# Minibinder variants against a Chitinophaga DsrE family protein

The target is a DsrE family protein from Chitinophaga.

Target sequence: MKKLLLILALSLGSRLLYAQSDYKVVFDITSKNMDDQNAVVRQASSILKANPDAQLEVAVYGEALDMVLKDKSKIAPGLTDLINKKVAVKVCGMTMKRNNKDASQLIPGVEMVPDAIYEILTRQRQGWGYIKVAQ

Starting binder sequence: SEEEDIERRFLGSQEQQLEIVRRLQRLLEERIRRAEEEGDDDFADPNRPFFPFVREFLEELLAAVQQGNVEHQRRLLAEQLVLILRRLNQ

Computed backbone of the complex, before any changes:
Amino acid sequence: MKKLLLILALSLGSRLLYAQSDYKVVFDITSKNMDDQNAVVRQASSILKANPDAQLEVAVYGEALDMVLKDKSKIAPGLTDLINKKVAVKVCGMTMKRNNKDASQLIPGVEMVPDAIYEILTRQRQGWGYIKVAQ
Amino acid sequence: SEEEDIERRFLGSQEQQLEIVRRLQRLLEERIRRAEEEGDDDFADPNRPFFPFVREFLEELLAAVQQGNVEHQRRLLAEQLVLILRRLNQ
Repeated sequence: MKKLLLILALSLGSRLLYAQSDYKVVFDITSKNMDDQNAVVRQASSILKANPDAQLEVAVYGEALDMVLKDKSKIAPGLTDLINKKVAVKVCGMTMKRNNKDASQLIPGVEMVPDAIYEILTRQRQGWGYIKVAQ
Repeated sequence: SEEEDIERRFLGSQEQQLEIVRRLQRLLEERIRRAEEEGDDDFADPNRPFFPFVREFLEELLAAVQQGNVEHQRRLLAEQLVLILRRLNQ
């Protein structure tokens, strides 16, 4: 009986340790600067190359909005590549509303969330790594 | 550096840390009170639970200070407080 409880406890501990080995990162991008926006694509791609099972998210808000608009984006191919590799690209609904944009104007596969900063805060509480891309 | 000196002072005295937390609580609760009076969606909308989140953050920070959990305090201040303040200035 006590040996079974010890084996069960070790098994539970192993699952907790295994779950903590996941690479999970949220990128924070609010800059209109093209070098910053390209850096998101480069850094996310680099992480995936080194850690193919990484869970990556890009939270887009503020002055970065044009980055995810199909008529404005200068990096649409790079973002589409990330989306195809299962990187979640999420734009702030508050930012969209303030700029009179709707979901039909987004690059295909971009998701809208109500509040991008709250999304980032939530991921931090879940233990995700956080990368602020420049300003 | 000044940043390192400030960090060291905050983490070196529980009474100073509690004073900073209480001042932060007063400032953020006043902002929340105004949002409630104005009917701000960040308070009332269940899909935008920013101000309920800020209240939970304050409780967690206070608990970390009371428990002497210096690493948890650093994570809350460096990672979450900065974003909370940025969000408030939008």

All structures and binding outcomes here are computed predictions rather than measurements.

## Round 1: F50→K and Q80→W

Binder F50, in helix 3, grazes target D115 and L121. Binder Q80, in helix 4, packs against target L121 and R125 and hydrogen-bonds to Q124, R125 and the L121 backbone. Judged against the starting design, the pair greatly diminishes predicted binding. No reliable pose emerges. Tryptophan may be too bulky for glutamine's place, though the new lysine could also be responsible.

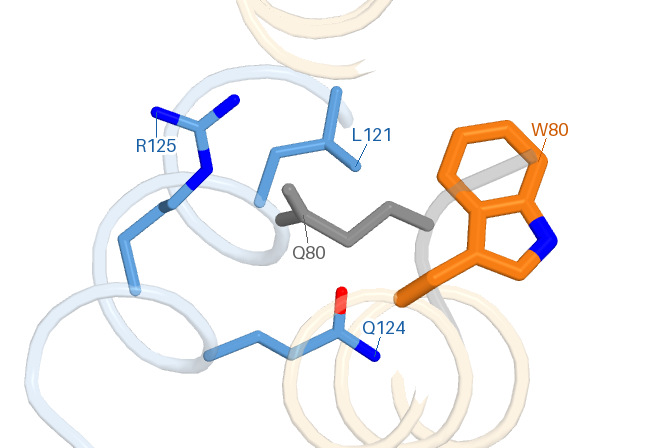
Q80→W laid onto the earlier pose, with the old side chain gray, the new one orange and target L121, Q124 and R125 blue. Dashes in these pictures mark polar contacts in a single prediction; the text counts only contacts that most of the models share.

## Round 2: P49→I and L83→F

Binder P49, in helix 3, rests on target Y118, while binder L83, in helix 4, lies against target I120, L121 and Y130. Predicted affinity falls far below that of the start, and the binder's placement becomes uncertain. Both replacements are hydrophobic, which suggests that shape matters on this surface.

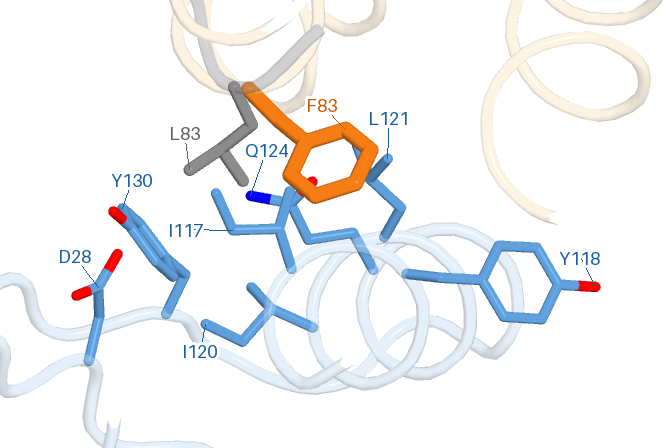
L83→F overlaid on the earlier pose, near target I120, L121 and Y130.

## Round 3: I20→V and E79→N

Binder I20, in helix 2, has no steady target contact. Binder E79, in helix 4, makes a backbone hydrogen bond to target Q124. The predicted effect on binding is favorable, and both mutations carry forward.

N79 packs against target Y130 and the pose shifts. Binder D42 no longer sits near the like-charged target D115, binder E60 loses its salt bridge to target R125, and binder Q80 loses its bond to the target L121 backbone. New packing and reduced repulsion may outweigh those losses, but neither mutation is tested alone.

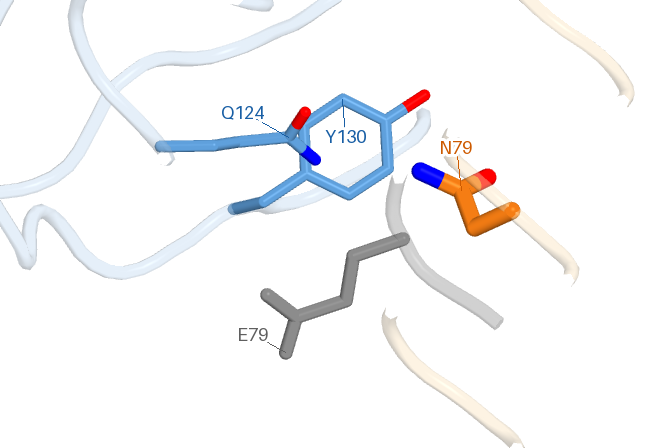
E79→N with target Q124 and Y130.

## Round 4: Q80→T and R86→D

Binder Q80 now packs against target L121. Binder R86, also in helix 4, forms a salt bridge with target D28, hydrogen-bonds to Y61 and touches I117, near K132. With both mutations in place, the binder is predicted to fall far short of the best design so far. It finds no dependable pose. Aspartate could repel target D28, and β-branched threonine may weaken the helix.

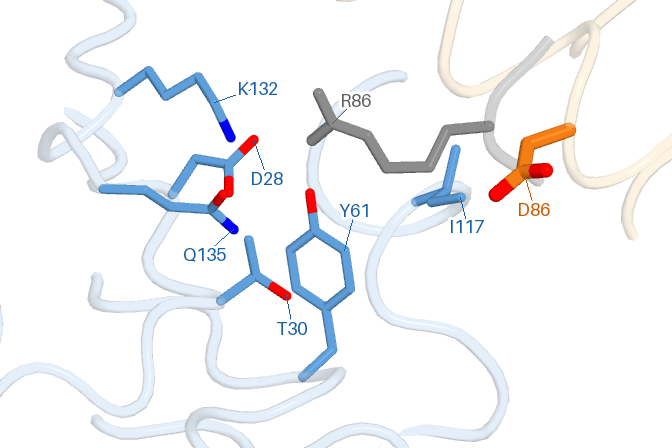
R86→D with target D28, Y61, I117 and K132.

## Round 5: F43→D and F53→E

Binder F43, in a loop, makes no lasting target contact, whereas F53, in helix 3, lies against target Y118, L121 and R125. For this variant, the modelled interface binds far worse and has no well-defined arrangement. A carboxylate is probably a poor substitute for a ring on that largely nonpolar patch, although F43→D may contribute.

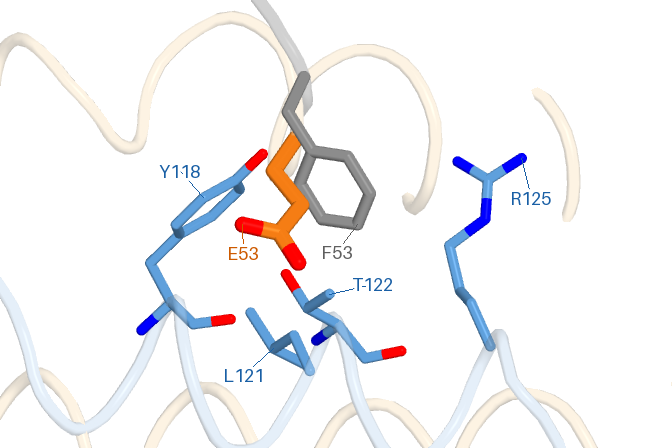
F53→E overlaid on the earlier pose, near target Y118, L121 and R125.

## Round 6: F53→L and E60→R

Both mutations lie in binder helix 3, where F53 covers target Y118, L121 and R125 and E60 currently has no steady partner. The predicted hold on the target becomes much looser, with no trustworthy pose. Leucine may not fill the ring's space, or arginine may repel target R125.

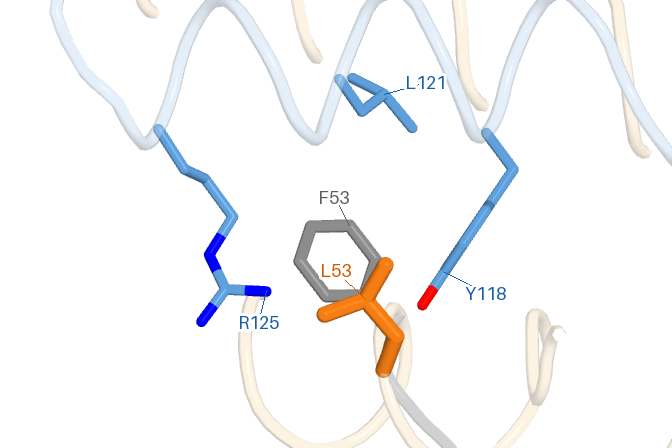
F53→L with target Y118, L121 and R125.

## Round 7: R86→Y and R87→Y

In helix 4, binder R86 engages target D28, Y61 and I117, while binder R87 pairs with target D115 and packs against M94 and I117. Judged against the best design so far, the two tyrosines sharply reduce predicted binding. The binder cannot be placed reliably, plausibly because neutral rings cannot replace the two salt bridges.

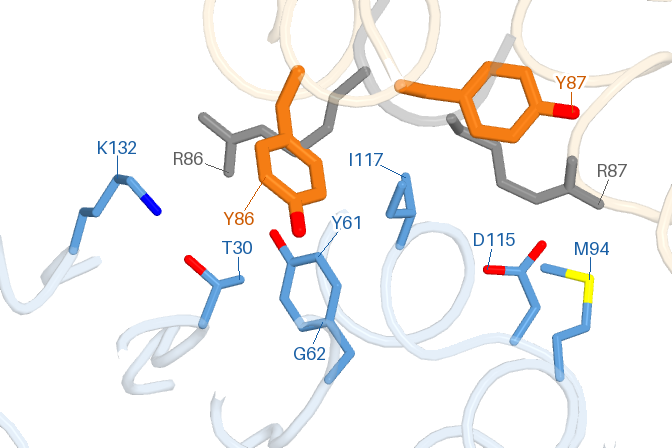
R86→Y and R87→Y with target Y61, M94, D115 and I117.

## Round 8: L83→F

Binder L83, now mutated alone, sits against target L121 and Y130. Computed affinity drops far below that of the best design so far, and no convincing pose remains. The larger, rigid ring probably fits poorly where leucine sits, which may also account for round 2.

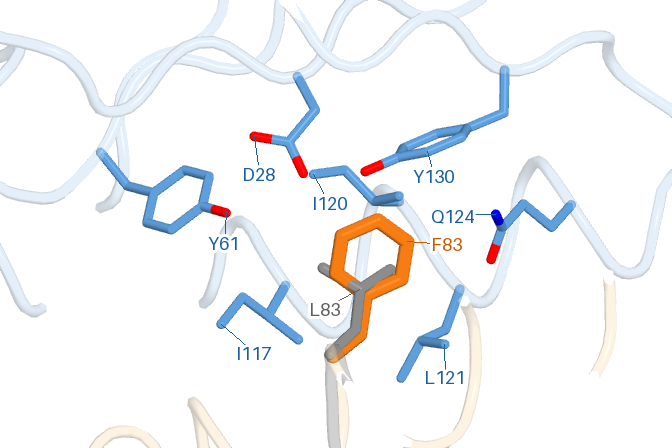
L83→F overlaid on the earlier pose, near target I117, L121 and Y130.

## Round 9: D42→E and L76→S

Binder D42, in a loop, has no steady target contact, and L76, in helix 4, only brushes target Q124. The modelled effect on binding is favorable, and both mutations are kept. E42 still has no steady partner, S76 still brushes target Q124, and binder R86 loses its salt bridge to target D28. These contacts do not explain the gain.

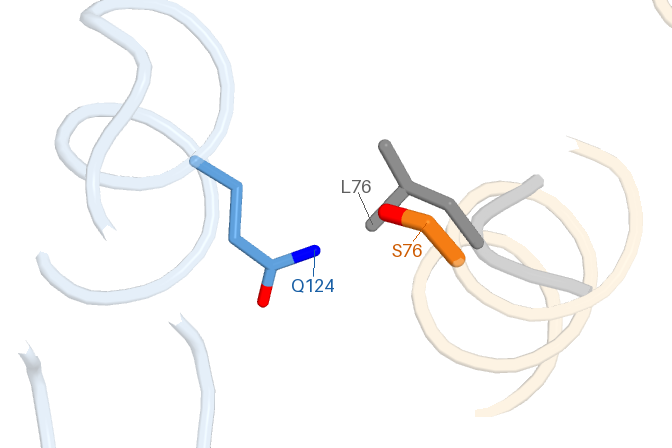
L76→S with target Q124.

## Round 10: E42→L and N79→F

Binder E42 has no regular partner on the target, while binder N79 rests against target Y130. With these mutations in place, the binder is expected to underperform the best design so far by a wide margin. Its pose is unresolved. Phenylalanine may crowd target Y130, or leucine may alter the binder's acidic loop.

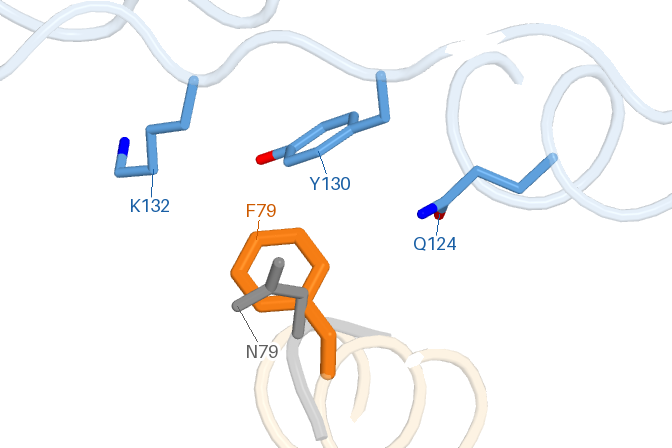
N79→F with target Q124, Y130 and K132.

## Round 11: F50→Y and E60→I

In the best design so far, binder F50 packs against target Y118, and binder E60 again pairs with target R125. For this variant, the interface is predicted to bind far worse, and no clear pose forms. Isoleucine cannot keep the salt bridge, and tyrosine's hydroxyl may be costly to bury; either could explain the drop.

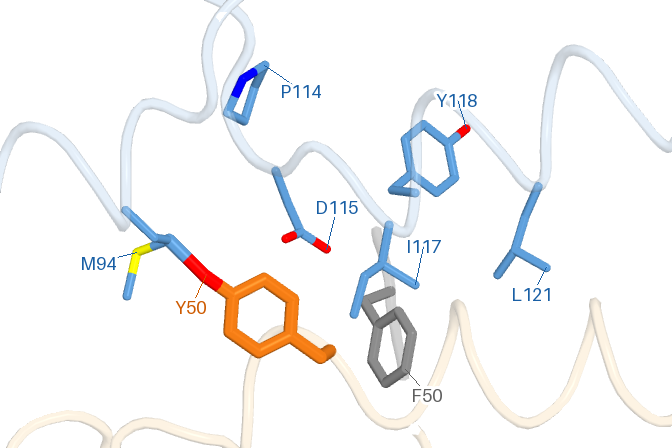
F50→Y with target D115, Y118 and L121.

## Round 12: Q90→V

Q90, the binder's C-terminal residue, lightly touches target Y61, M94, R98 and I117. The mutation loosens the predicted hold on the target. V90 grazes only target M94 and R98, so the shorter, nonpolar side chain may lack useful reach at this edge.

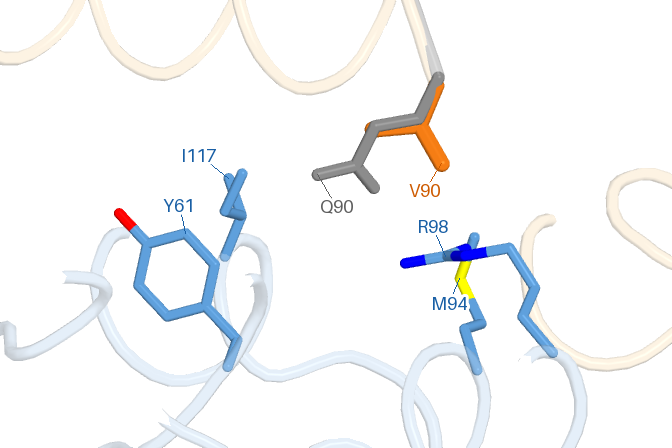
Q90→V with target Y61, M94, R98 and I117.

## Round 13: E3→P and F57→Y

Binder E3, in helix 1, makes no stable target contact, and F57, in helix 3, skims target R125. Compared with the best design so far, the pair gives much weaker predicted binding and no credible pose. Proline might disturb helix 1, or the hydroxyl might upset local packing, but these sparse contacts do not explain the loss.

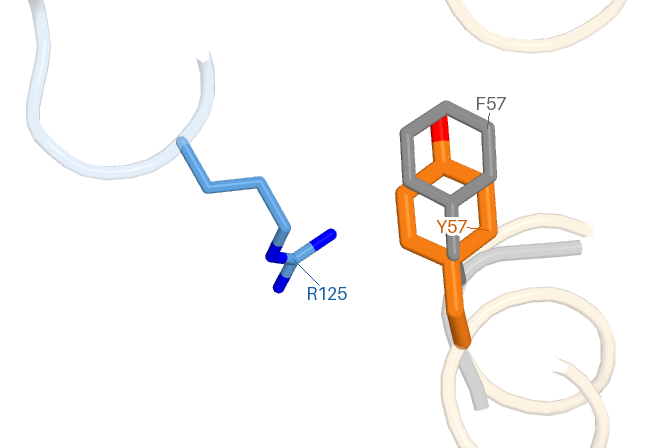
F57→Y with target R125.

## Round 14: Q80→N and R86→G

Binder Q80 lies against target L121 and Q124, while binder R86 hydrogen-bonds to target Y61 and touches I117. Predicted affinity is greatly diminished, and the docking is uncertain. Both replacements shorten contacting side chains and glycine may also destabilize helix 4, but their effects cannot be separated.

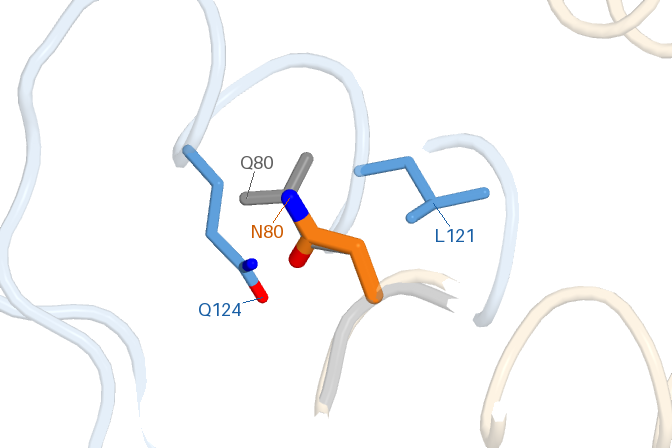
Q80→N overlaid on the earlier pose, near target L121 and Q124.

## Round 15: F53→G

Binder F53 spans target Y118, L121 and R125. The computed effect of glycine on binding is strongly unfavorable. G53 keeps only a faint contact with target Y118. This single mutation suggests that the ring is an anchor, consistent with rounds 5 and 6, though glycine may also loosen helix 3.

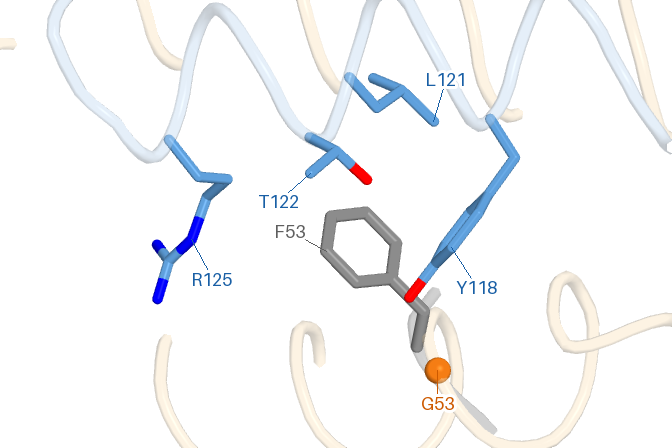
F53→G with target Y118, L121 and R125.

## Round 16: D45→E

Binder D45, early in helix 3, has no steady target contact. With glutamate in place, the binder is predicted to outbind the best design so far, and the mutation is kept. E45 has no steady contact either, so the interface offers no direct explanation. Glutamate's greater helix propensity may help while preserving the charge.

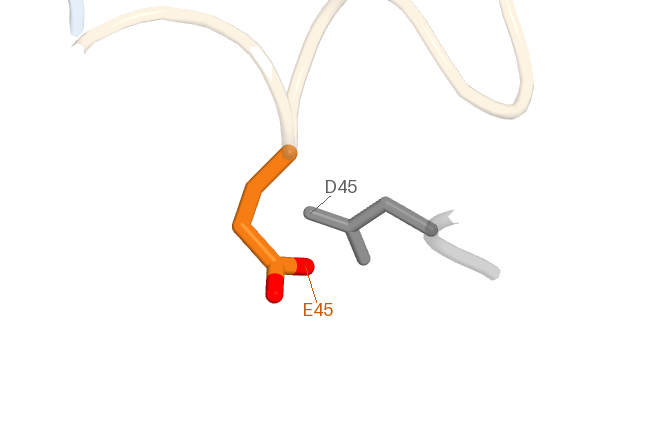
D45→E, with the old binder laid onto the new pose and no target residue close enough to draw.

## Round 17: F43→D

Binder loop residue F43 now packs against target M94. For the aspartate variant, the modelled interface binds far worse, with no reliable pose. Losing nonpolar contact with methionine is a likely cause, though the ring may also support the binder's own loop.

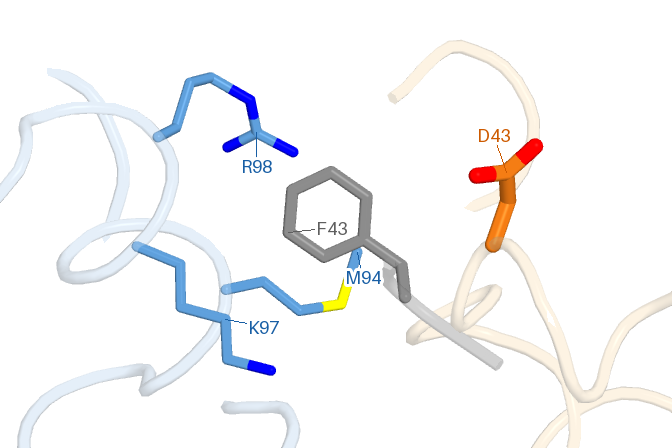
F43→D overlaid on the earlier pose, near target M94, K97 and R98.

## The design with I20→V, D42→E, D45→E, L76→S and E79→N

The best design overall comes from round 16. Its predicted binding is far better than that of the start, and its interface is modelled with confidence.

Final binder sequence: SEEEDIERRFLGSQEQQLEVVRRLQRLLEERIRRAEEEGDDEFAEPNRPFFPFVREFLEELLAAVQQGNVEHQRRSLANQLVLILRRLNQ

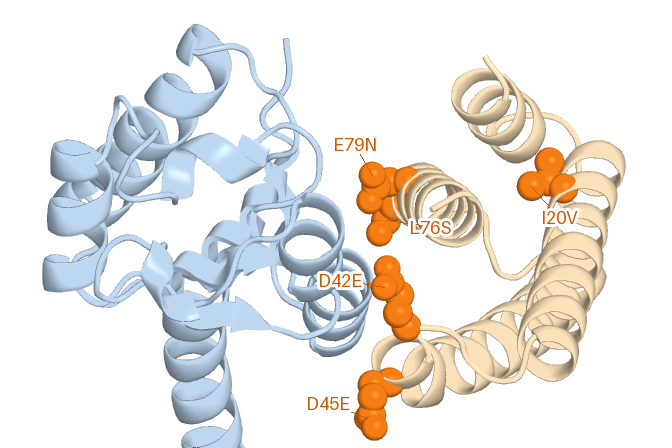
The final complex, with the target pale blue, the binder pale orange and side chains that differ from the start as orange spheres.

## What this target wants from a binder

The predictions favor nonpolar packing on target M94, Y118 and L121, bordered by polar contacts. In binder helix 3, F53 covers target Y118, L121 and R125, P49 and F50 add packing on target Y118, and acidic E60 pairs with target R125. Binder F43 and P46 cover target M94, and binder E42 makes a backbone hydrogen bond to target K97.

In binder helix 4, they favor leucine at 83 against target L121 and Y130, glutamine at 80 against target L121 and Q124, and a small amide at 79 that hydrogen-bonds to target Y130. Long, basic side chains suit 86 and 87, reaching target Y61 and D115 respectively, while the salt bridge to target D28 appears dispensable.

Single mutations argue most strongly against aspartate at binder position 43, glycine at 53 and phenylalanine at 83, and less strongly against valine at 90. Paired mutations, with less certainty, discourage aromatic rings at 79 or 80 and replacement of E60, R86 or R87. Predicted gains come from mostly conservative changes at or beyond the rim of the interface that leave its central side chains intact.